# Designing a nanobody against MoaE

The target is the archaeal molybdenum cofactor biosynthesis protein MoaE.

Target sequence: MGVHIRVVDENLDSNKLRRHIEEEGCGSIVSFVGLTRGVDEGNKVKRLEFDAWEEKLPEVLTKIANDAVSRFQVKSIVIAHRIGSVDPSQEIVCIHVGSTHRKEGFIACSWLIDELKKQAPLWKKEIRDDGEYWKSGLG

Starting nanobody, numbered sequentially along the chain: QVQLVESGGGLVQAGGSLRLSCAASGSISSPASAGWYRQAPGKQRELVAAITVLGFKKYADSVKGRFTLSRDNAKNTVYLQMNSLKPEDTAVYYCNVEDGEDYWGQGTQVTVSS

The two are predicted to dock like this:
Amino acid sequence: MGVHIRVVDENLDSNKLRRHIEEEGCGSIVSFVGLTRGVDEGNKVKRLEFDAWEEKLPEVLTKIANDAVSRFQVKSIVIAHRIGSVDPSQEIVCIHVGSTHRKEGFIACSWLIDELKKQAPLWKKEIRDDGEYWKSGLG
Amino acid sequence: QVQLVESGGGLVQAGGSLRLSCAASGSISSPASAGWYRQAPGKQRELVAAITVLGFKKYADSVKGRFTLSRDNAKNTVYLQMNSLKPEDTAVYYCNVEDGEDYWGQGTQVTVSS
Repeated sequence: MGVHIRVVDENLDSNKLRRHIEEEGCGSIVSFVGLTRGVDEGNKVKRLEFDAWEEKLPEVLTKIANDAVSRFQVKSIVIAHRIGSVDPSQEIVCIHVGSTHRKEGFIACSWLIDELKKQAPLWKKEIRDDGEYWKSGLG
Repeated sequence: QVQLVESGGGLVQAGGSLRLSCAASGSISSPASAGWYRQAPGKQRELVAAITVLGFKKYADSVKGRFTLSRDNAKNTVYLQMNSLKPEDTAVYYCNVEDGEDYWGQGTQVTVSS
């Protein structure tokens, strides 16, 4: 089973995390690295704060990853997400998908992002120059 | 298309209770992520309570223990039971549903008198 999940309150290094992909049988690695733009709705974003059900978040991410392996026949998945406070330009989430061919890798990676946003017990607050806003979604 | 209809607001004395309802119609996942937000005059909109597709809930610190979010998936309806109401809870309460796009209700006024 080539699924690796990490939830941390510290900087991510997506390049190091990619090394957890089991490359045997893979002709492709597709990656998504989520950053925050420094502006939202015309206002400067000073930082993000993530709240989570910390014991459940890894379980949910693992389920989502296992579902993707089953649905898209990809070989290996890494998902990492920050909790707590994140400065702009820092990596907040990364997803790596190892697959035989590129097409299923792109499809799985996109699906994984969408399902994370729908299912994860994770909420994002933007600290902006005009106020603080718990966003209705993860972006 | 998704339409959200809020109800249950009104005027109540401090210490009282209200139950807000938000009925969703149209092409929407069941369940979907949903929540209640509120905005008092001159203030920014703030989260009150939210629930994910899998049923995980988040409450604002100011309402924990007093407000309860629940969902009836068969009716595509989200409820907010508000107990022990305080004057600072006075606001327009907006229902939100997230299902690929953000949908917002028209708002329902809650006024808590001392």

All structures and binding changes here are computational predictions, not measurements.

## CDR2 and the neighbouring loops

The first candidate combines F56I, E98M and D102L, and is expected to be a much weaker binder than the starting design. Originally, the nanobody's F56 in CDR2 rests against target W53, K56, V60 and P121, while in CDR3, D102 hydrogen-bonds to target S136 and E98 grazes it. The variant has no reliable pose. Losing the aromatic ring could matter, but the three substitutions cannot be separated.

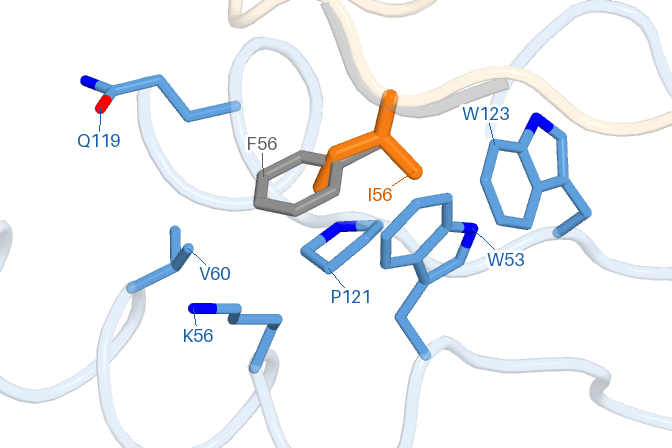
F56I overlaid on the earlier pose near target W53, K56, V60 and P121, with the old side chain gray, the new one orange and target residues blue. Only one of the repeated predictions is pictured each time, with dashes for its possible hydrogen bonds; the text counts only contacts that most of the models share.

With S33I, T52V and N96V, the prediction is again for a far weaker binder. The nanobody's T52 lies against target W123, while its S33 and N96 only brush target K118 and S136, respectively. All three polar side chains become greasy and branched, and without a convincing pose the cause stays open.

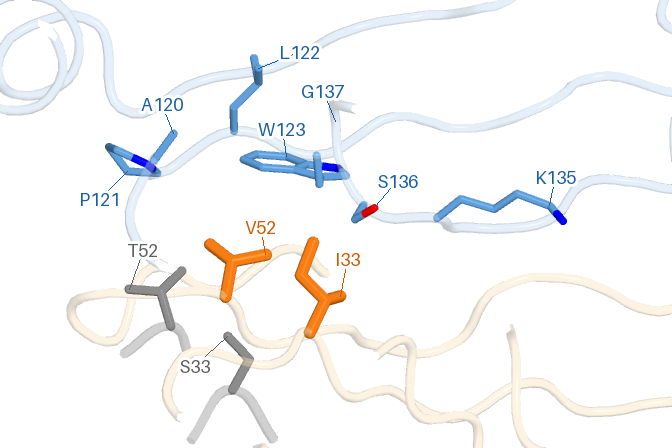
T52V and S33I near target P121, W123 and S136.

L54F, F56M and D102N together are expected to make a much weaker binder. The nanobody's L54 normally sits against target V60 and Q119, beside F56. This candidate enlarges one hydrophobic side chain, makes the other flexible and removes a CDR3 charge. No trustworthy pose emerges to show which matters.

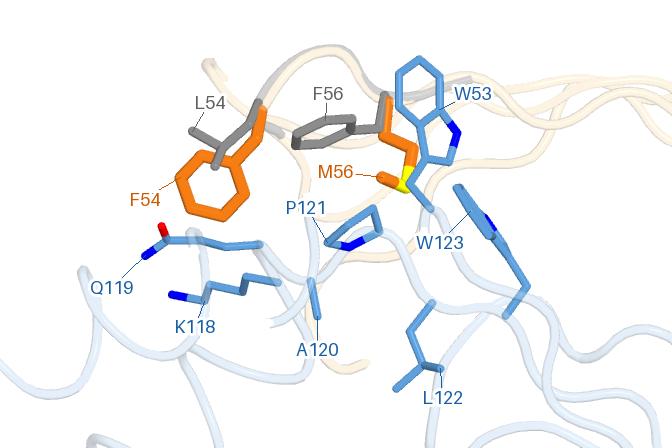
F56M and L54F overlaid on the earlier pose, near target W53, Q119 and P121.

L54S alone gives what is expected to be a weaker binder. Serine stays against target Q119 and hydrogen-bonds to its backbone, but no longer reaches V60. The nanobody's K57 also loses its backbone hydrogen bond to target W53, while its E98 gains contact with target G137. The new polar bond apparently does not repay the loss of leucine's hydrophobic packing.

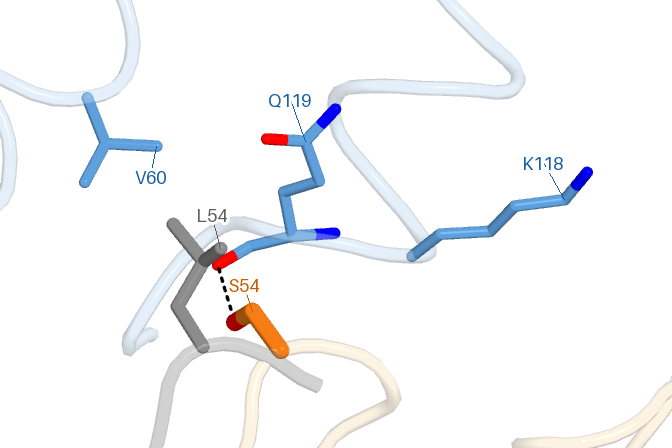
L54S with target V60, K118 and Q119.

## Around target W123 and S136

Next comes K58H, expected to be a far weaker binder. In the running best, still the starting design, this CDR2 lysine forms a salt bridge with target D51 and lies against W123 and W134. Histidine is shorter and mostly uncharged, so it may supply neither the ion pair nor enough nonpolar surface, though its pose is too uncertain to tell.

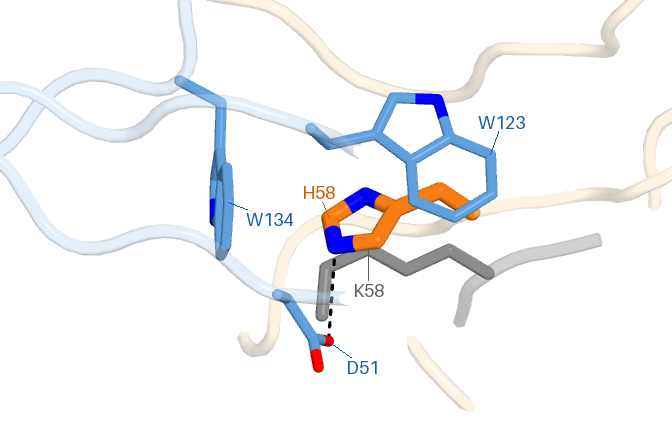
K58H with target D51, W123 and W134.

A weaker binder is also expected from N96H. Both side chains only skim target S136. Elsewhere, the nanobody's Q44 gains a hydrogen bond to target E41, and its D102 loses the one to S136. These small exchanges do not clearly explain the decline.

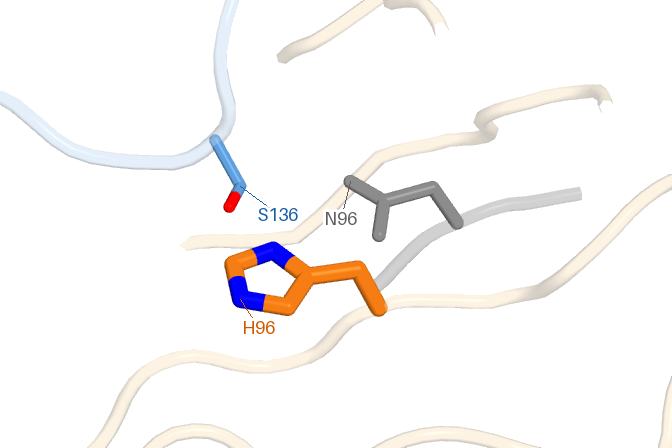
N96H beside target S136.

The T52W candidate is expected to be a much weaker binder. The nanobody's small threonine fits against target W123, and a bulky indole may simply lack room there. That is an inference, as the variant has no dependable pose.

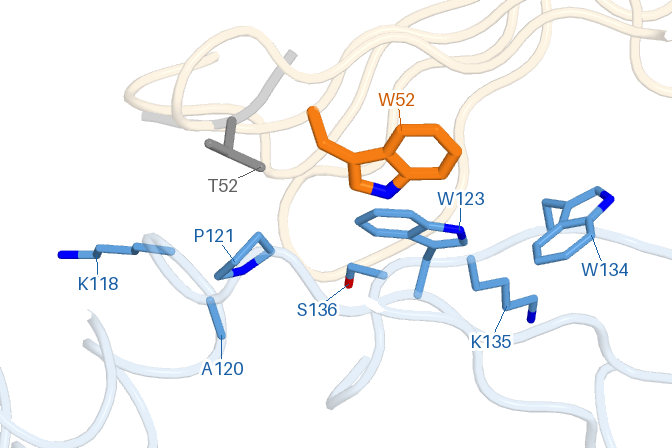
T52W near target K118, P121, W123 and W134.

Combining T52M, L54D and F56Y also yields a much weaker expected binder. This lengthens the side chain beside target W123, puts a charge where leucine met target V60, and adds a hydroxyl to the ring against target W53 and P121. Any of these could be disruptive, and the model cannot place the nanobody with confidence.

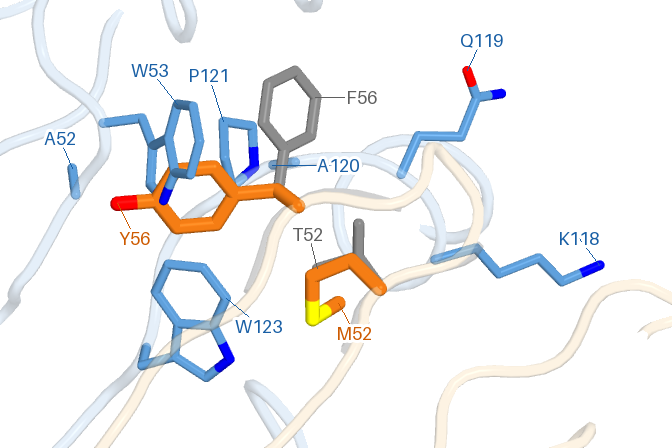
F56Y and T52M overlaid on the earlier pose, near target W53, P121 and W123.

For S33Y, L54S and N96Y, the expectation is a far weaker binder. Large rings replace small residues that hardly reach target K118 and S136, and the pose becomes uncertain. L54S alone costs less, which suggests that one or both tyrosines add to the damage.

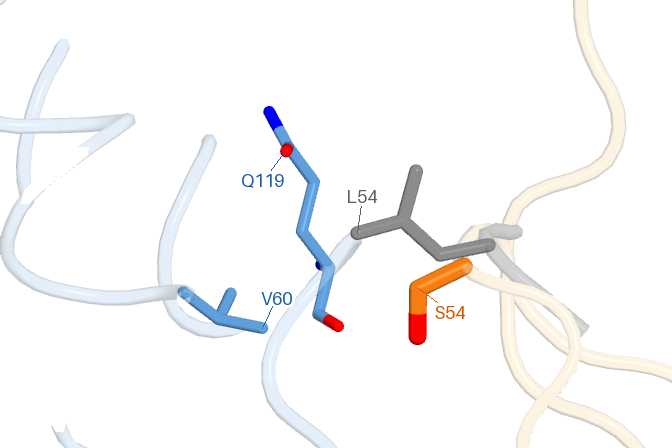
L54S overlaid on the earlier pose, with target V60 and Q119.

A50I is expected to be about as strong a binder as the running best. Alanine just grazes target W123, whereas isoleucine settles against both W123 and S136. The nanobody's framework Y37 trades packing on S136 for hydrogen bonds to that residue and the backbone of target W134. However, L54 loses target V60, and K57 loses its bond to target W53. Gains and losses seem to cancel, and the substitution is not kept.

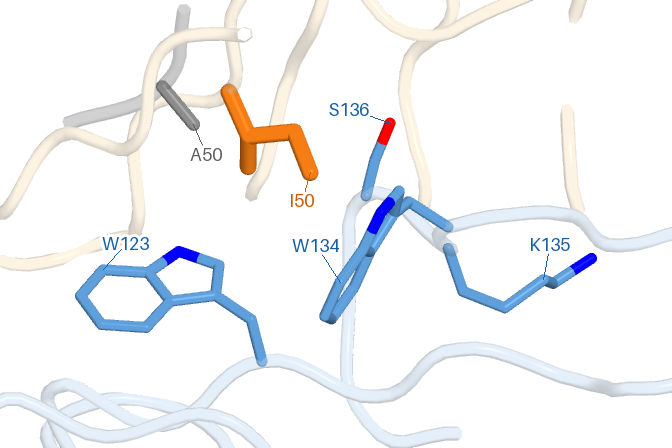
A50I with target W123, W134 and S136.

D102W, in CDR3, is expected to make a weaker binder. The aspartate's hydrogen bond to target S136 gives way to tryptophan lying over S136 and G137. A serine and a glycine offer little hydrophobic surface, which may be why the large ring does not pay off.

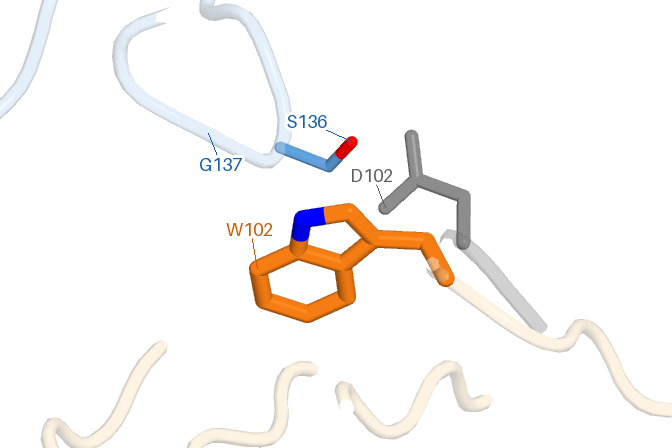
D102W with target S136 and G137.

## CDR2 along target K118 to W123

The candidate carrying P31G, V53I and L54A is expected to be a weaker binder, though its pose is doubtful. The nanobody's P31 in CDR1 has no steady target contact, and its V53 rests on target K118. Shortening L54 could give up target V60, as serine does, but the added flexibility of glycine or bulk of isoleucine may also contribute.

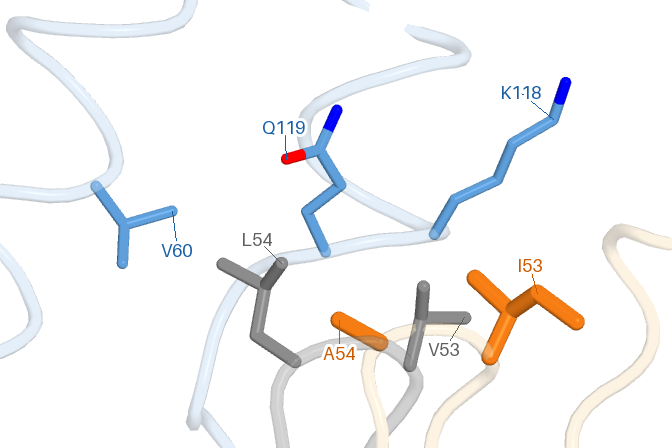
V53I and L54A with target V60, K118 and Q119.

With A50L, V53Y and F56Q, a much weaker binder is expected. The side chains facing target W123 and K118 grow, while polar glutamine replaces the ring against target W53 and P121. No credible pose results. Every replacement of the nanobody's F56 has fared badly, although always alongside other substitutions.

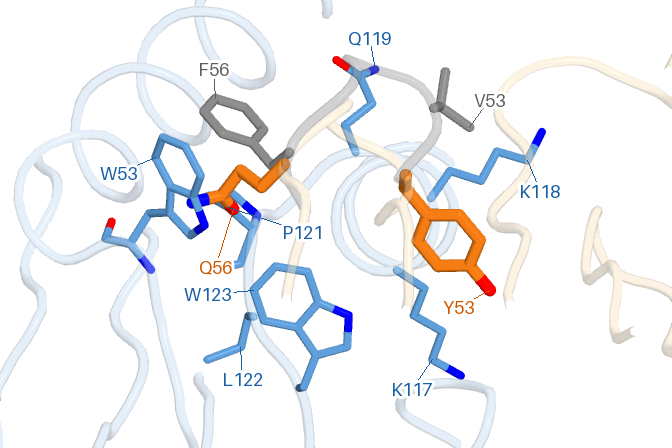
F56Q and V53Y overlaid on the earlier pose, near target W53, K118 and P121.

K58F is expected to be a stronger binder, and it becomes the running best. Phenylalanine gives up the salt bridge but packs against target D51, W123 and W134. The nanobody's L47 gains a backbone-to-backbone hydrogen bond with W134, and its S33 and Q44 gain packing on target K118 and E41. Its Y37 packing and D102 hydrogen bond at target S136 are lost.

So the charge at position 58 is dispensable, and its loss alone cannot explain K58H. The two target tryptophans seem to prefer a nonpolar ring to lysine's chain or histidine's smaller, polar ring.

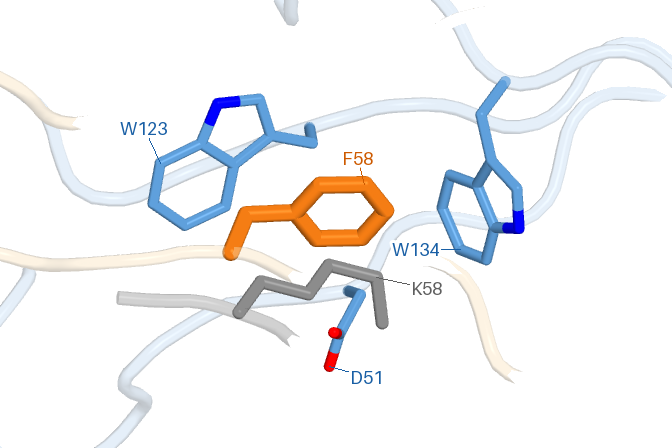
K58F with target D51, W123 and W134.

Adding T52E, V53A and K57R to the K58F design is expected to give a far weaker binder. In that running best, T52 lies against target Q119 and W123, V53 packs against and shares a backbone hydrogen bond with target K118, and K57's backbone bonds to target W53. A charged glutamate may suit the first site poorly, and alanine offers less surface at the second, but no reliable pose is available to check either idea.

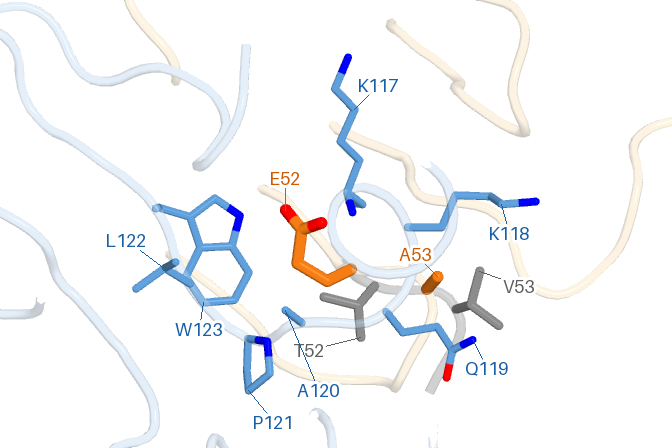
T52E and V53A overlaid on the earlier pose, near target K118, Q119 and W123.

T52N, V53I and G100E, also built on K58F, are expected to make a stronger binder and are carried forward. Asparagine swaps threonine's packing for hydrogen bonds to the backbone of target Q119 and A120. Isoleucine loses the backbone bond to target K118 but packs against both K118 and Q119. Like the glycine before it, E100 in CDR3 makes no steady contact.

Elsewhere, the nanobody's Y37 gains a hydrogen bond to target S136 and its Q44 one to target D130, while the S33 packing on target K118 and Q44 packing on target E41 disappear. A small, neutral amide plausibly suits the exposed backbone, but no substitution can take sole credit, and V53I also appears in an earlier, weaker candidate.

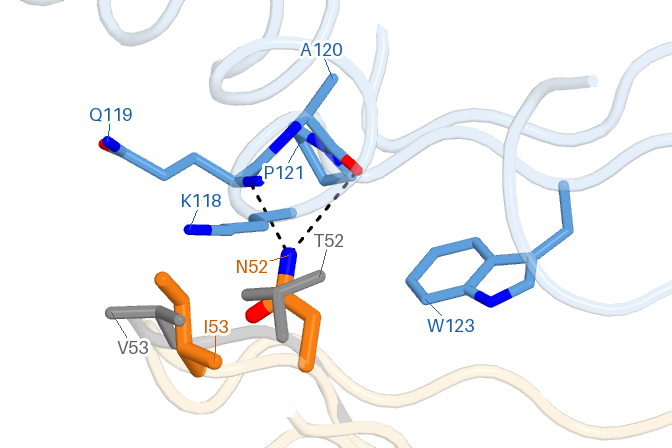
T52N and V53I with target K118, Q119, A120 and W123.

## What MoaE wants from a binder

The best design overall carries T52N, V53I, K58F and G100E. It is expected to be a much stronger binder than the start, with moderate confidence in the predicted interface.

Final sequence: QVQLVESGGGLVQAGGSLRLSCAASGSISSPASAGWYRQAPGKQRELVAAINILGFKFYADSVKGRFTLSRDNAKNTVYLQMNSLKPEDTAVYYCNVEDEEDYWGQGTQVTVSS

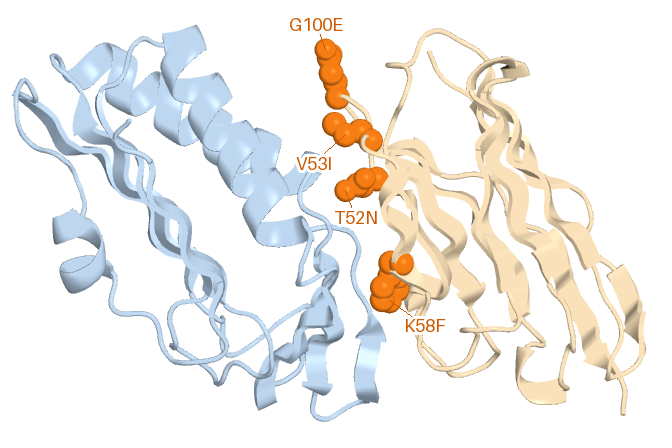
The final complex, with the target pale blue, the nanobody pale orange and side chains that differ from the start as orange spheres.

The predictions favor an interface carried by CDR2. The clearest gain is phenylalanine at nanobody position 58, against target W123 and W134. They also favor keeping hydrophobic L54 against target V60 and Q119 and, on less direct evidence, aromatic F56 against target W53, K56, V60 and P121. A small hydrogen-bonding side chain at 52 and a branched hydrophobic one at 53 work as part of a combination, along target K118 to A120.

The nanobody's framework supports this patch in the model: Y37 hydrogen-bonds to target S136, Q44 to target R128 and D130, and L47 pairs with the backbone of target W134.

The predictions argue against tryptophan at nanobody positions 52 and 102, histidine at 58 and 96, and shrinking L54. Extra contact alone is not enough, as A50I and D102W show, and the best design does without the starting salt bridge.